Reshaping a nanobody against a SnoaL-like protein

The nanobody covers a largely nonpolar helical patch, bordered by polar loops, on a SnoaL-like domain-containing protein from Cyanophyceae. All structures and binding effects here come from computation, and none is an experimental finding.

Target sequence: MDPSPLFVTPETKQETILDIAKRLIAAVEANNIEEYITYFAPDGAYKIANNPPIIGPQAIKDFALPIMGMFSKVSHDVHNMWQVDDNTVTVELDVTYFRKDGKVFKFPCLNIIRFQGNKVQEYQAFLDANPAFS

Starting nanobody: EVQLVESGGGVVQPGGSLRLSCVASRITYRLEMMAWYRQTPGNQRDWLATIFLGGLTSYADSVKGRFTVSRDNAKNTVYLQMNSLRPEDTALYYCRDMLRGYWGQGTLVTVSS

Predicted complex (target, then binder):
Amino acid sequence: MDPSPLFVTPETKQETILDIAKRLIAAVEANNIEEYITYFAPDGAYKIANNPPIIGPQAIKDFALPIMGMFSKVSHDVHNMWQVDDNTVTVELDVTYFRKDGKVFKFPCLNIIRFQGNKVQEYQAFLDANPAFS
Amino acid sequence: EVQLVESGGGVVQPGGSLRLSCVASRITYRLEMMAWYRQTPGNQRDWLATIFLGGLTSYADSVKGRFTVSRDNAKNTVYLQMNSLRPEDTALYYCRDMLRGYWGQGTLVTVSS
């Protein structure tokens, strides 16, 4: 009698953290803040560069809303996406800010996304976007 | 560790104007991303306006064109100029540090004839 499989087969539609990271980026591209915050754990943190961490889905939404009002589009050109361990995805990209006054700003960015289960526990973005806000 | 103190609230007639102030307790405190909110009884606080470090601003549709947020870094103060006030603008007004999460105590604005 053959032993039972000890793992999920390739045909199973089981979501990986890499798949979740792709959907996070797609939600930002779609300007869908309501979907975006659903990926975060209740105490999940969002941290940009030197800023203090922003804790929880509602606080992340509160932070994002004024920013979304300044730009007609924020586009993400992903160069690489690596799953670097069981719970960590790293994303190398360029982010382009299309400000409503017509100015355009492009910055290199590295995201480190740490999961607990299928929820984001820490999303850390490394970039200097300050020129877009001056 | 830092306190935000709002002032300038009061009673005003419809169509009138008020200027609210929000002073941070430390001179070395950076007013990088500061916002104004308001709250009516039984409701959550509503975002109104934000000012960023570089002076750019963002407004909720409900106040756009009537309210102006500004900052005086020398006085460590953020302002909300409120024009063309309506009875529905009656609320407790708060300033907030959007990066650090601090709230002020609020200042009451009443718009009534």

Numbering runs sequentially along each chain, without an antibody scheme. Each step mutates the nanobody baseline, the best design so far.

Step 1. What does F52I do in CDR2, where phenylalanine contacts target Pro66, Ile67, Met70 and Phe133? Result: Predicted affinity is higher, and the mutation is kept. The nanobody shifts, setting Ile52 against target Met70, Arg99 and Phe133, while framework Tyr37 gains a hydrogen bond to the target's Asp62 backbone. The smaller side chain may allow a better seating.

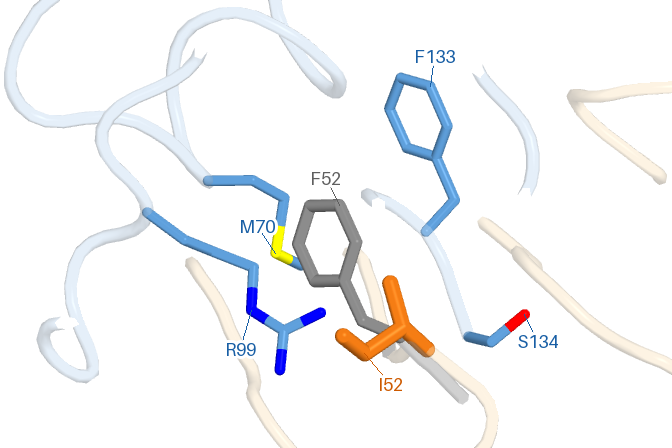
F52I by target Met70, Arg99 and Phe133, with the old side chain gray, the new orange and target residues blue. The close-ups each come from a single predicted structure, whose polar contacts are dashed; some don't hold up in repeat predictions, and the text doesn't count them.

Step 2. In CDR3, Met98 touches target Phe63 and Pro66, and its backbone hydrogen-bonds to Asn51. How does M98T fare? Result: It is predicted to stabilize the complex and joins the baseline. Thr98 retains only Phe63. The pose moves again, exchanging the Tyr37 bond for one from nanobody Ser58 to the target's Pro66 backbone, so the benefit may lie in overall fit.

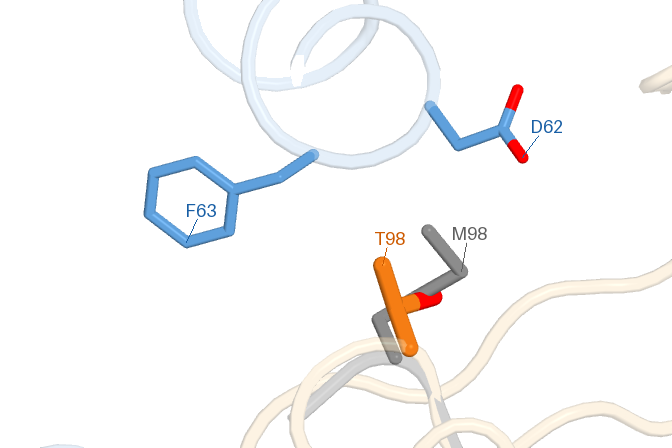
M98T beside target Asp62 and Phe63.

Step 3. Thr50 in CDR2 rests on target Pro66 and Met70. What follows from T50Y? Result: Predicted affinity is far lower, and the baseline stands. No reliable binding arrangement emerges; an aromatic ring may be too bulky this close to the helix.

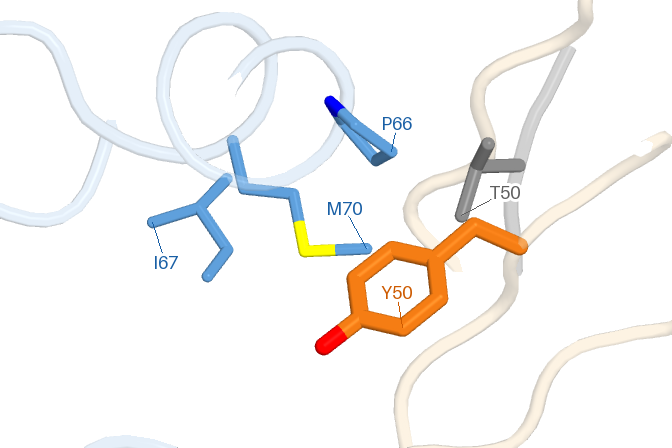
T50Y near target Pro66, Ile67 and Met70.

Step 4. What about L56W, replacing a CDR2 leucine that meets target Met70, Phe71, Arg99 and Phe133? Result: The mutation is expected to reduce affinity sharply and is dropped. Its placement is uncertain, but the broad, rigid indole may not fit among these residues.

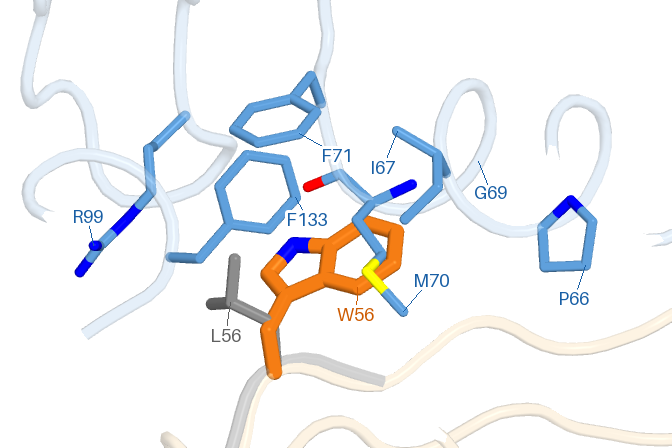
L56W with target Met70, Phe71, Arg99 and Phe133.

Step 5. Ile52 contacts target Met70 and Phe133, Gly54 grazes Phe133 and Ser134, and Thr98 touches Phe63. How do I52F, G54N and T98K act together? Result: They are predicted to destabilize the complex greatly and are discarded. With no dependable pose, blame is hard to assign, though all three add bulk.

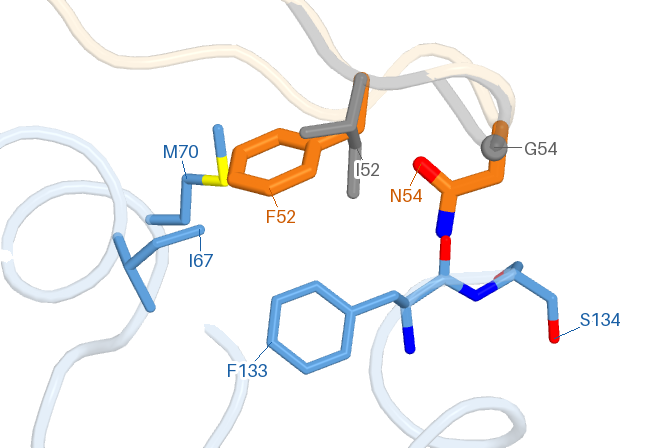
I52F and G54N near target Met70, Phe133 and Ser134.

Step 6. What happens with T50L, G54L and L99H, where the old residues lie against target Pro66 and Met70, lightly against Phe133 and Ser134, and against Phe63, respectively? Result: Predicted affinity is much lower, leaving the baseline unchanged. The pose is unresolved. Crowding by either leucine, or histidine's polarity beside Phe63, could contribute.

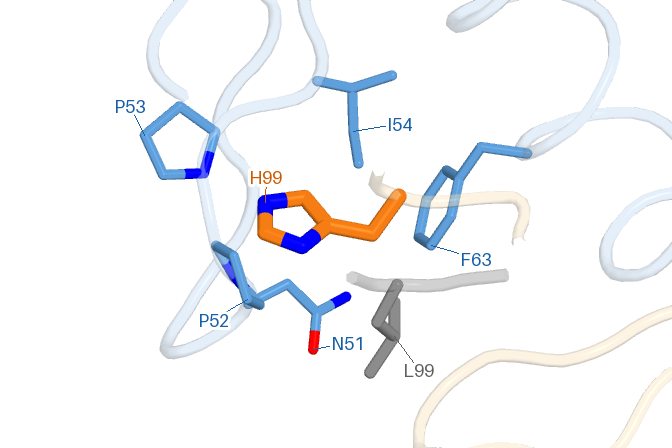
L99H near target Asn51, Pro52 and Phe63.

Step 7. How does T50M alone affect the site facing target Pro66 and Met70? Result: It is expected to reduce affinity greatly and is set aside. Met50 keeps both partners, but nanobody Met33 loses target Pro66, and nanobody Arg96 loses packing against Asp62. Even a flexible long chain seems to displace its neighbors here.

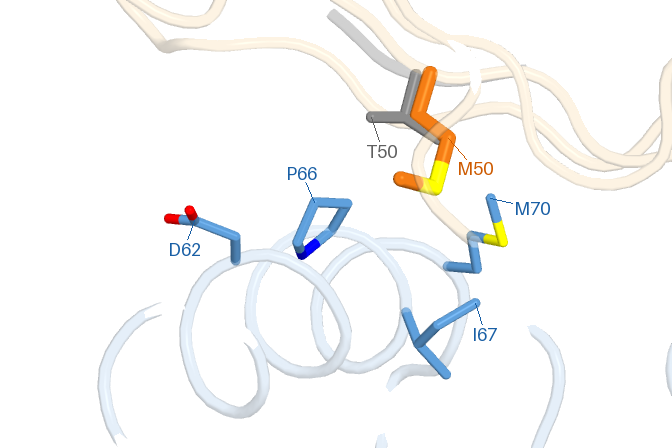
T50M with target Asp62, Pro66 and Met70.

Step 8. Ser58 touches target Pro66 and Gly69 and hydrogen-bonds to the Pro66 backbone. What if S58G accompanies T50Q, facing Pro66 and Met70, and G54R, at the edge of Phe133 and Ser134? Result: The trio is predicted to destabilize the complex severely and is rejected. No trustworthy pose is found. Losing serine's hydroxyl and enlarging the other two residues are all plausible causes.

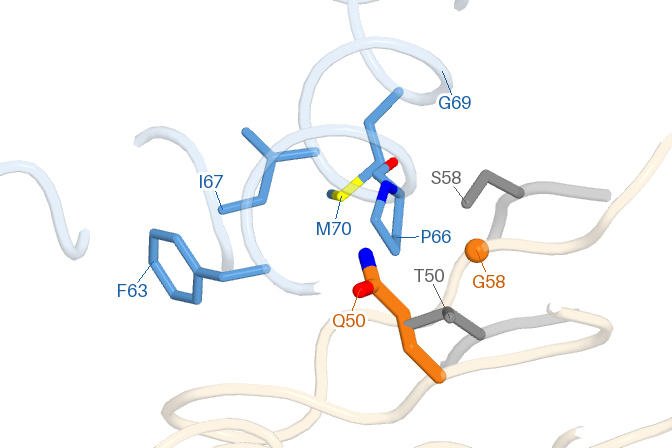
T50Q and S58G near target Pro66, Gly69 and Met70.

Step 9. What comes of T50A with L56M, given that Thr50 contacts target Pro66 and Met70, and Leu56 contacts Met70, Phe71, Arg99 and Phe133? Result: Predicted affinity is higher, and both are adopted. In a shifted pose, Ala50 only brushes its partners, while Met56 lies along target Met70, Arg99, Lys100 and Asp101. Nanobody Met33 gains target Met70 and Phe133, and the Tyr37 bond returns as the Ser58 bond goes. Alanine may free space while methionine adapts to the rim, but their effects are not separated.

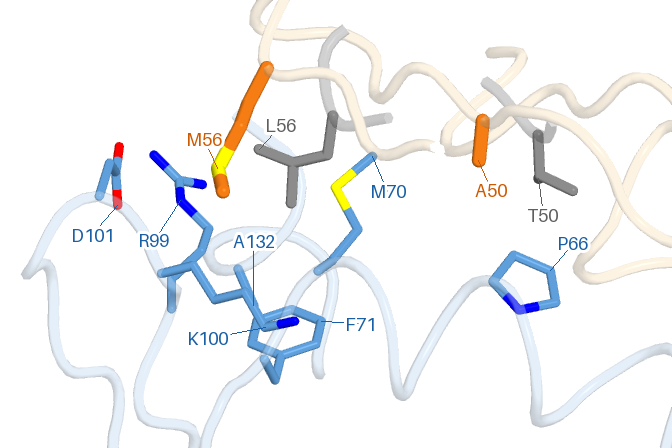
T50A and L56M with target Pro66, Met70, Arg99, Lys100 and Asp101.

Step 10. Ile51 skims target Met70, Leu53 shares a backbone hydrogen bond with Phe133, and Tyr102 rests on Pro52. What do I51R, L53W and Y102D bring? Result: They are expected to reduce affinity steeply and are not kept. No credible pose shows why, though arginine could disturb a position that normally points into the nanobody's core.

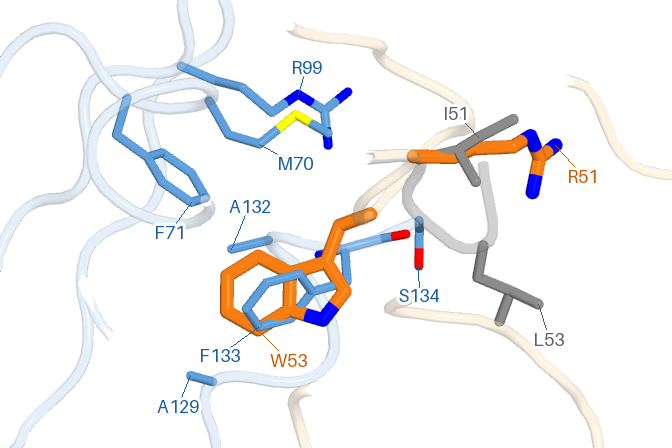
I51R and L53W near target Met70, Phe133 and Ser134.

Step 11. Glu32 in CDR1 leans on target Phe133, to which Leu53 bonds through its backbone. How do E32L and L53K compare? Result: The pair is predicted to stabilize the complex and enters the baseline. Leu32 contacts target Asn130, and Lys53 preserves the bond, which needs no particular side chain. Removing a carboxylate from beside a nonpolar ring may help, though neither mutation is tested alone.

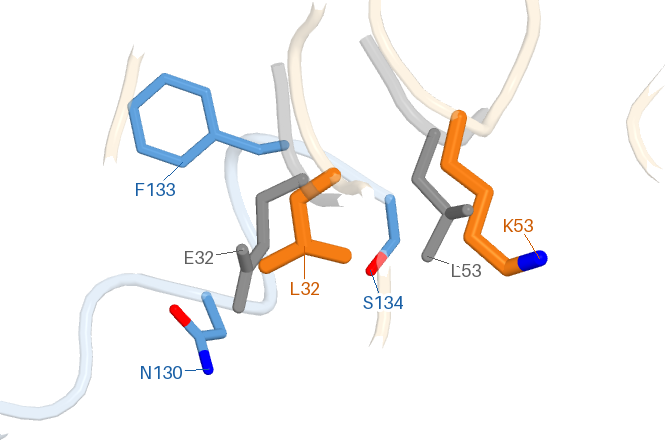
E32L and L53K by target Asn130 and Phe133.

Step 12. Thr57 in CDR2 has only a glancing contact with target Met70. What does T57F change? Result: Predicted affinity is far lower, so threonine stays. The ring likewise just grazes Met70. Nanobody Ser58 loses that residue, while Ala35 and Tyr37 gain target Pro66. These small changes do not explain so large a drop.

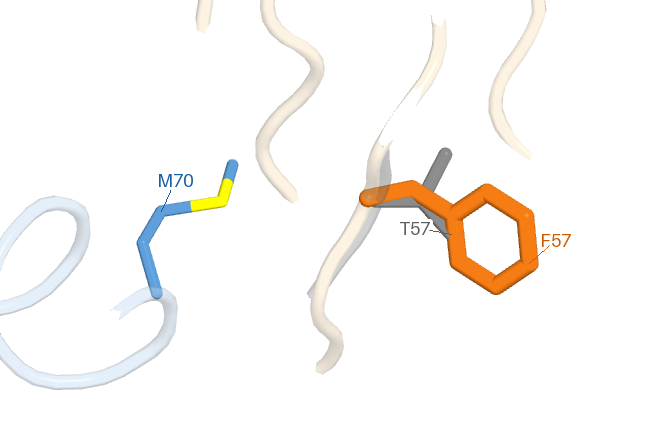
T57F beside target Met70.

Step 13. Ile52 meets target Met70, Arg99 and Phe133, while Met56 spans Met70 and Arg99 through Asp101. What is the effect of I52F with M56R? Result: They are predicted to destabilize the complex strongly and are abandoned. Arg56 forms a salt bridge with target Asp101 but approaches the positive Arg99 and Lys103. Phe52 regains target Pro66 and Ile67, while nanobody Met33 loses Pro66 and Met70. Repulsion and crowding may outweigh the gains.

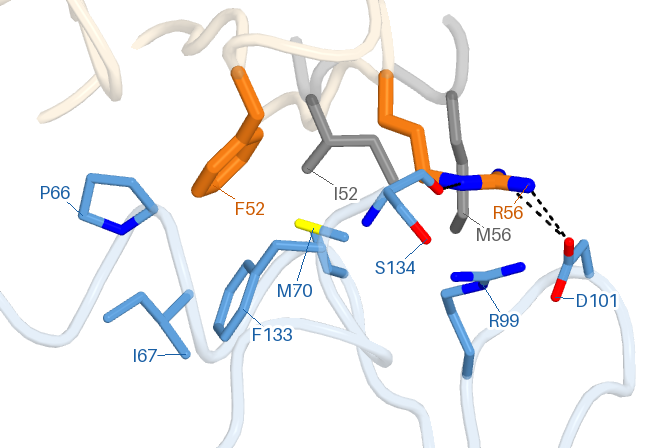
I52F and M56R with target Pro66, Met70, Arg99 and Asp101.

Step 14. Leu31 has no lasting target contact, Ala35 brushes target Pro66, and Leu99 touches Phe133 and hydrogen-bonds through its backbone to Asn51. How do L31P, A35V and L99F perform? Result: The set is expected to enhance affinity and carries forward. Val35 sits on target Pro66, and Phe99 meets Phe63, Ile67 and Phe133; Pro31 makes no steady contact. Nanobody Gly54 and Ser58 gain bonds to the target backbone at Phe133 and Gly69, respectively. Fuller nonpolar packing is a likely reason, with the credit undivided.

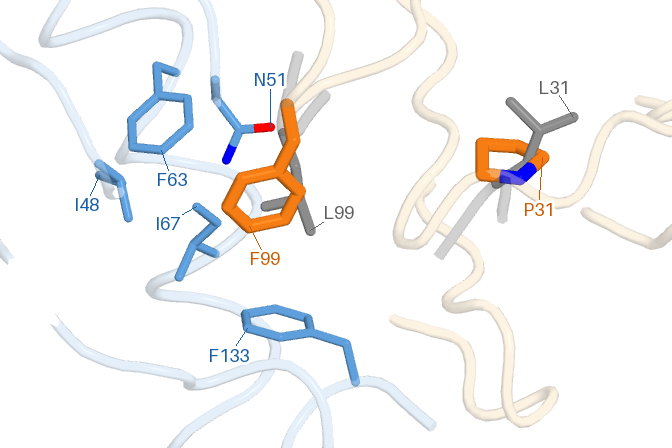
L31P and L99F, with target Phe63, Ile67 and Phe133.

Step 15. Leu32 contacts target Asn130 and Phe133, Gly54 bonds to Phe133's backbone, and Arg100 bonds to Asn50's backbone while touching Pro52. What do L32H, G54L and R100P do? Result: Predicted affinity is much lower, and the baseline holds. His32 only skims target Phe133, Leu54 touches Ser134, and Pro100 grazes Asn51 and Pro52. Both hydrogen bonds vanish, as does that of nanobody Ser58, which probably contributes to the loss.

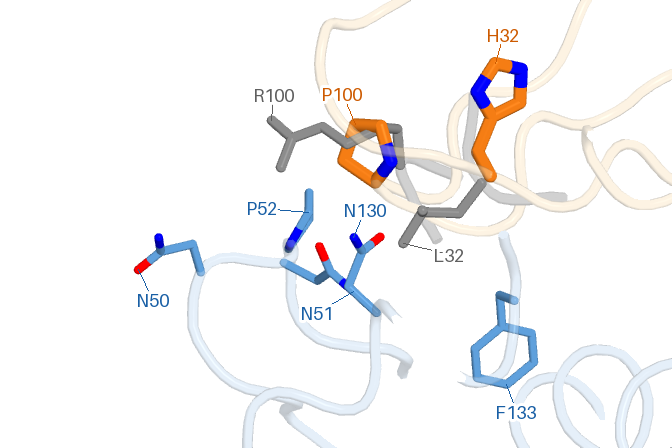
L32H and R100P near target Asn50, Pro52, Asn130 and Phe133.

The best design comes from step 14, with a confidently modelled interface and predicted affinity far higher than at the start.

Final nanobody: EVQLVESGGGVVQPGGSLRLSCVASRITYRPLMMVWYRQTPGNQRDWLAAIIKGGMTSYADSVKGRFTVSRDNAKNTVYLQMNSLRPEDTALYYCRDTFRGYWGQGTLVTVSS

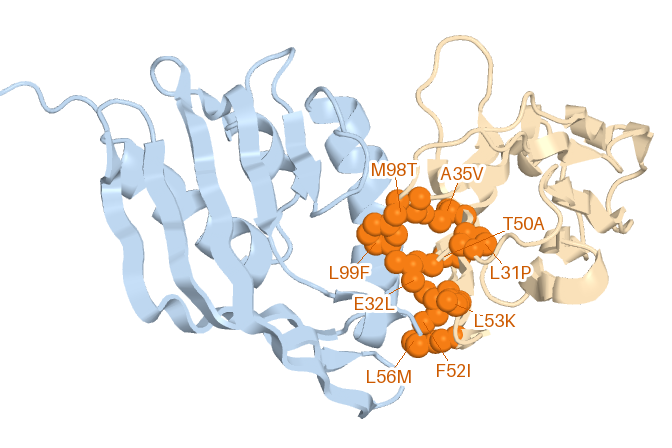
The final complex, with the target pale blue, the nanobody pale orange and mutated side chains as orange spheres.

What does this target want? The predictions favor nonpolar cover over its Phe63, Pro66, Ile67, Met70 and Phe133, supplied by nanobody Met33, Val35, Trp47, Ile52, Met56 and Phe99, with compact Thr98 alongside. Around that core, nanobody Tyr37, Ser58 and Arg100 hydrogen-bond to the target backbone, as do the backbones of Lys53 and Gly54.

They also favor a small residue at nanobody position 50, isoleucine over phenylalanine at 52, and a flexible, uncharged chain at 56. Avoid tyrosine or methionine at 50, tryptophan at 56 and phenylalanine at 57. Replacing Gly54 or placing a positive charge near target Arg99 also looks unfavorable, although that evidence comes only from combined mutations.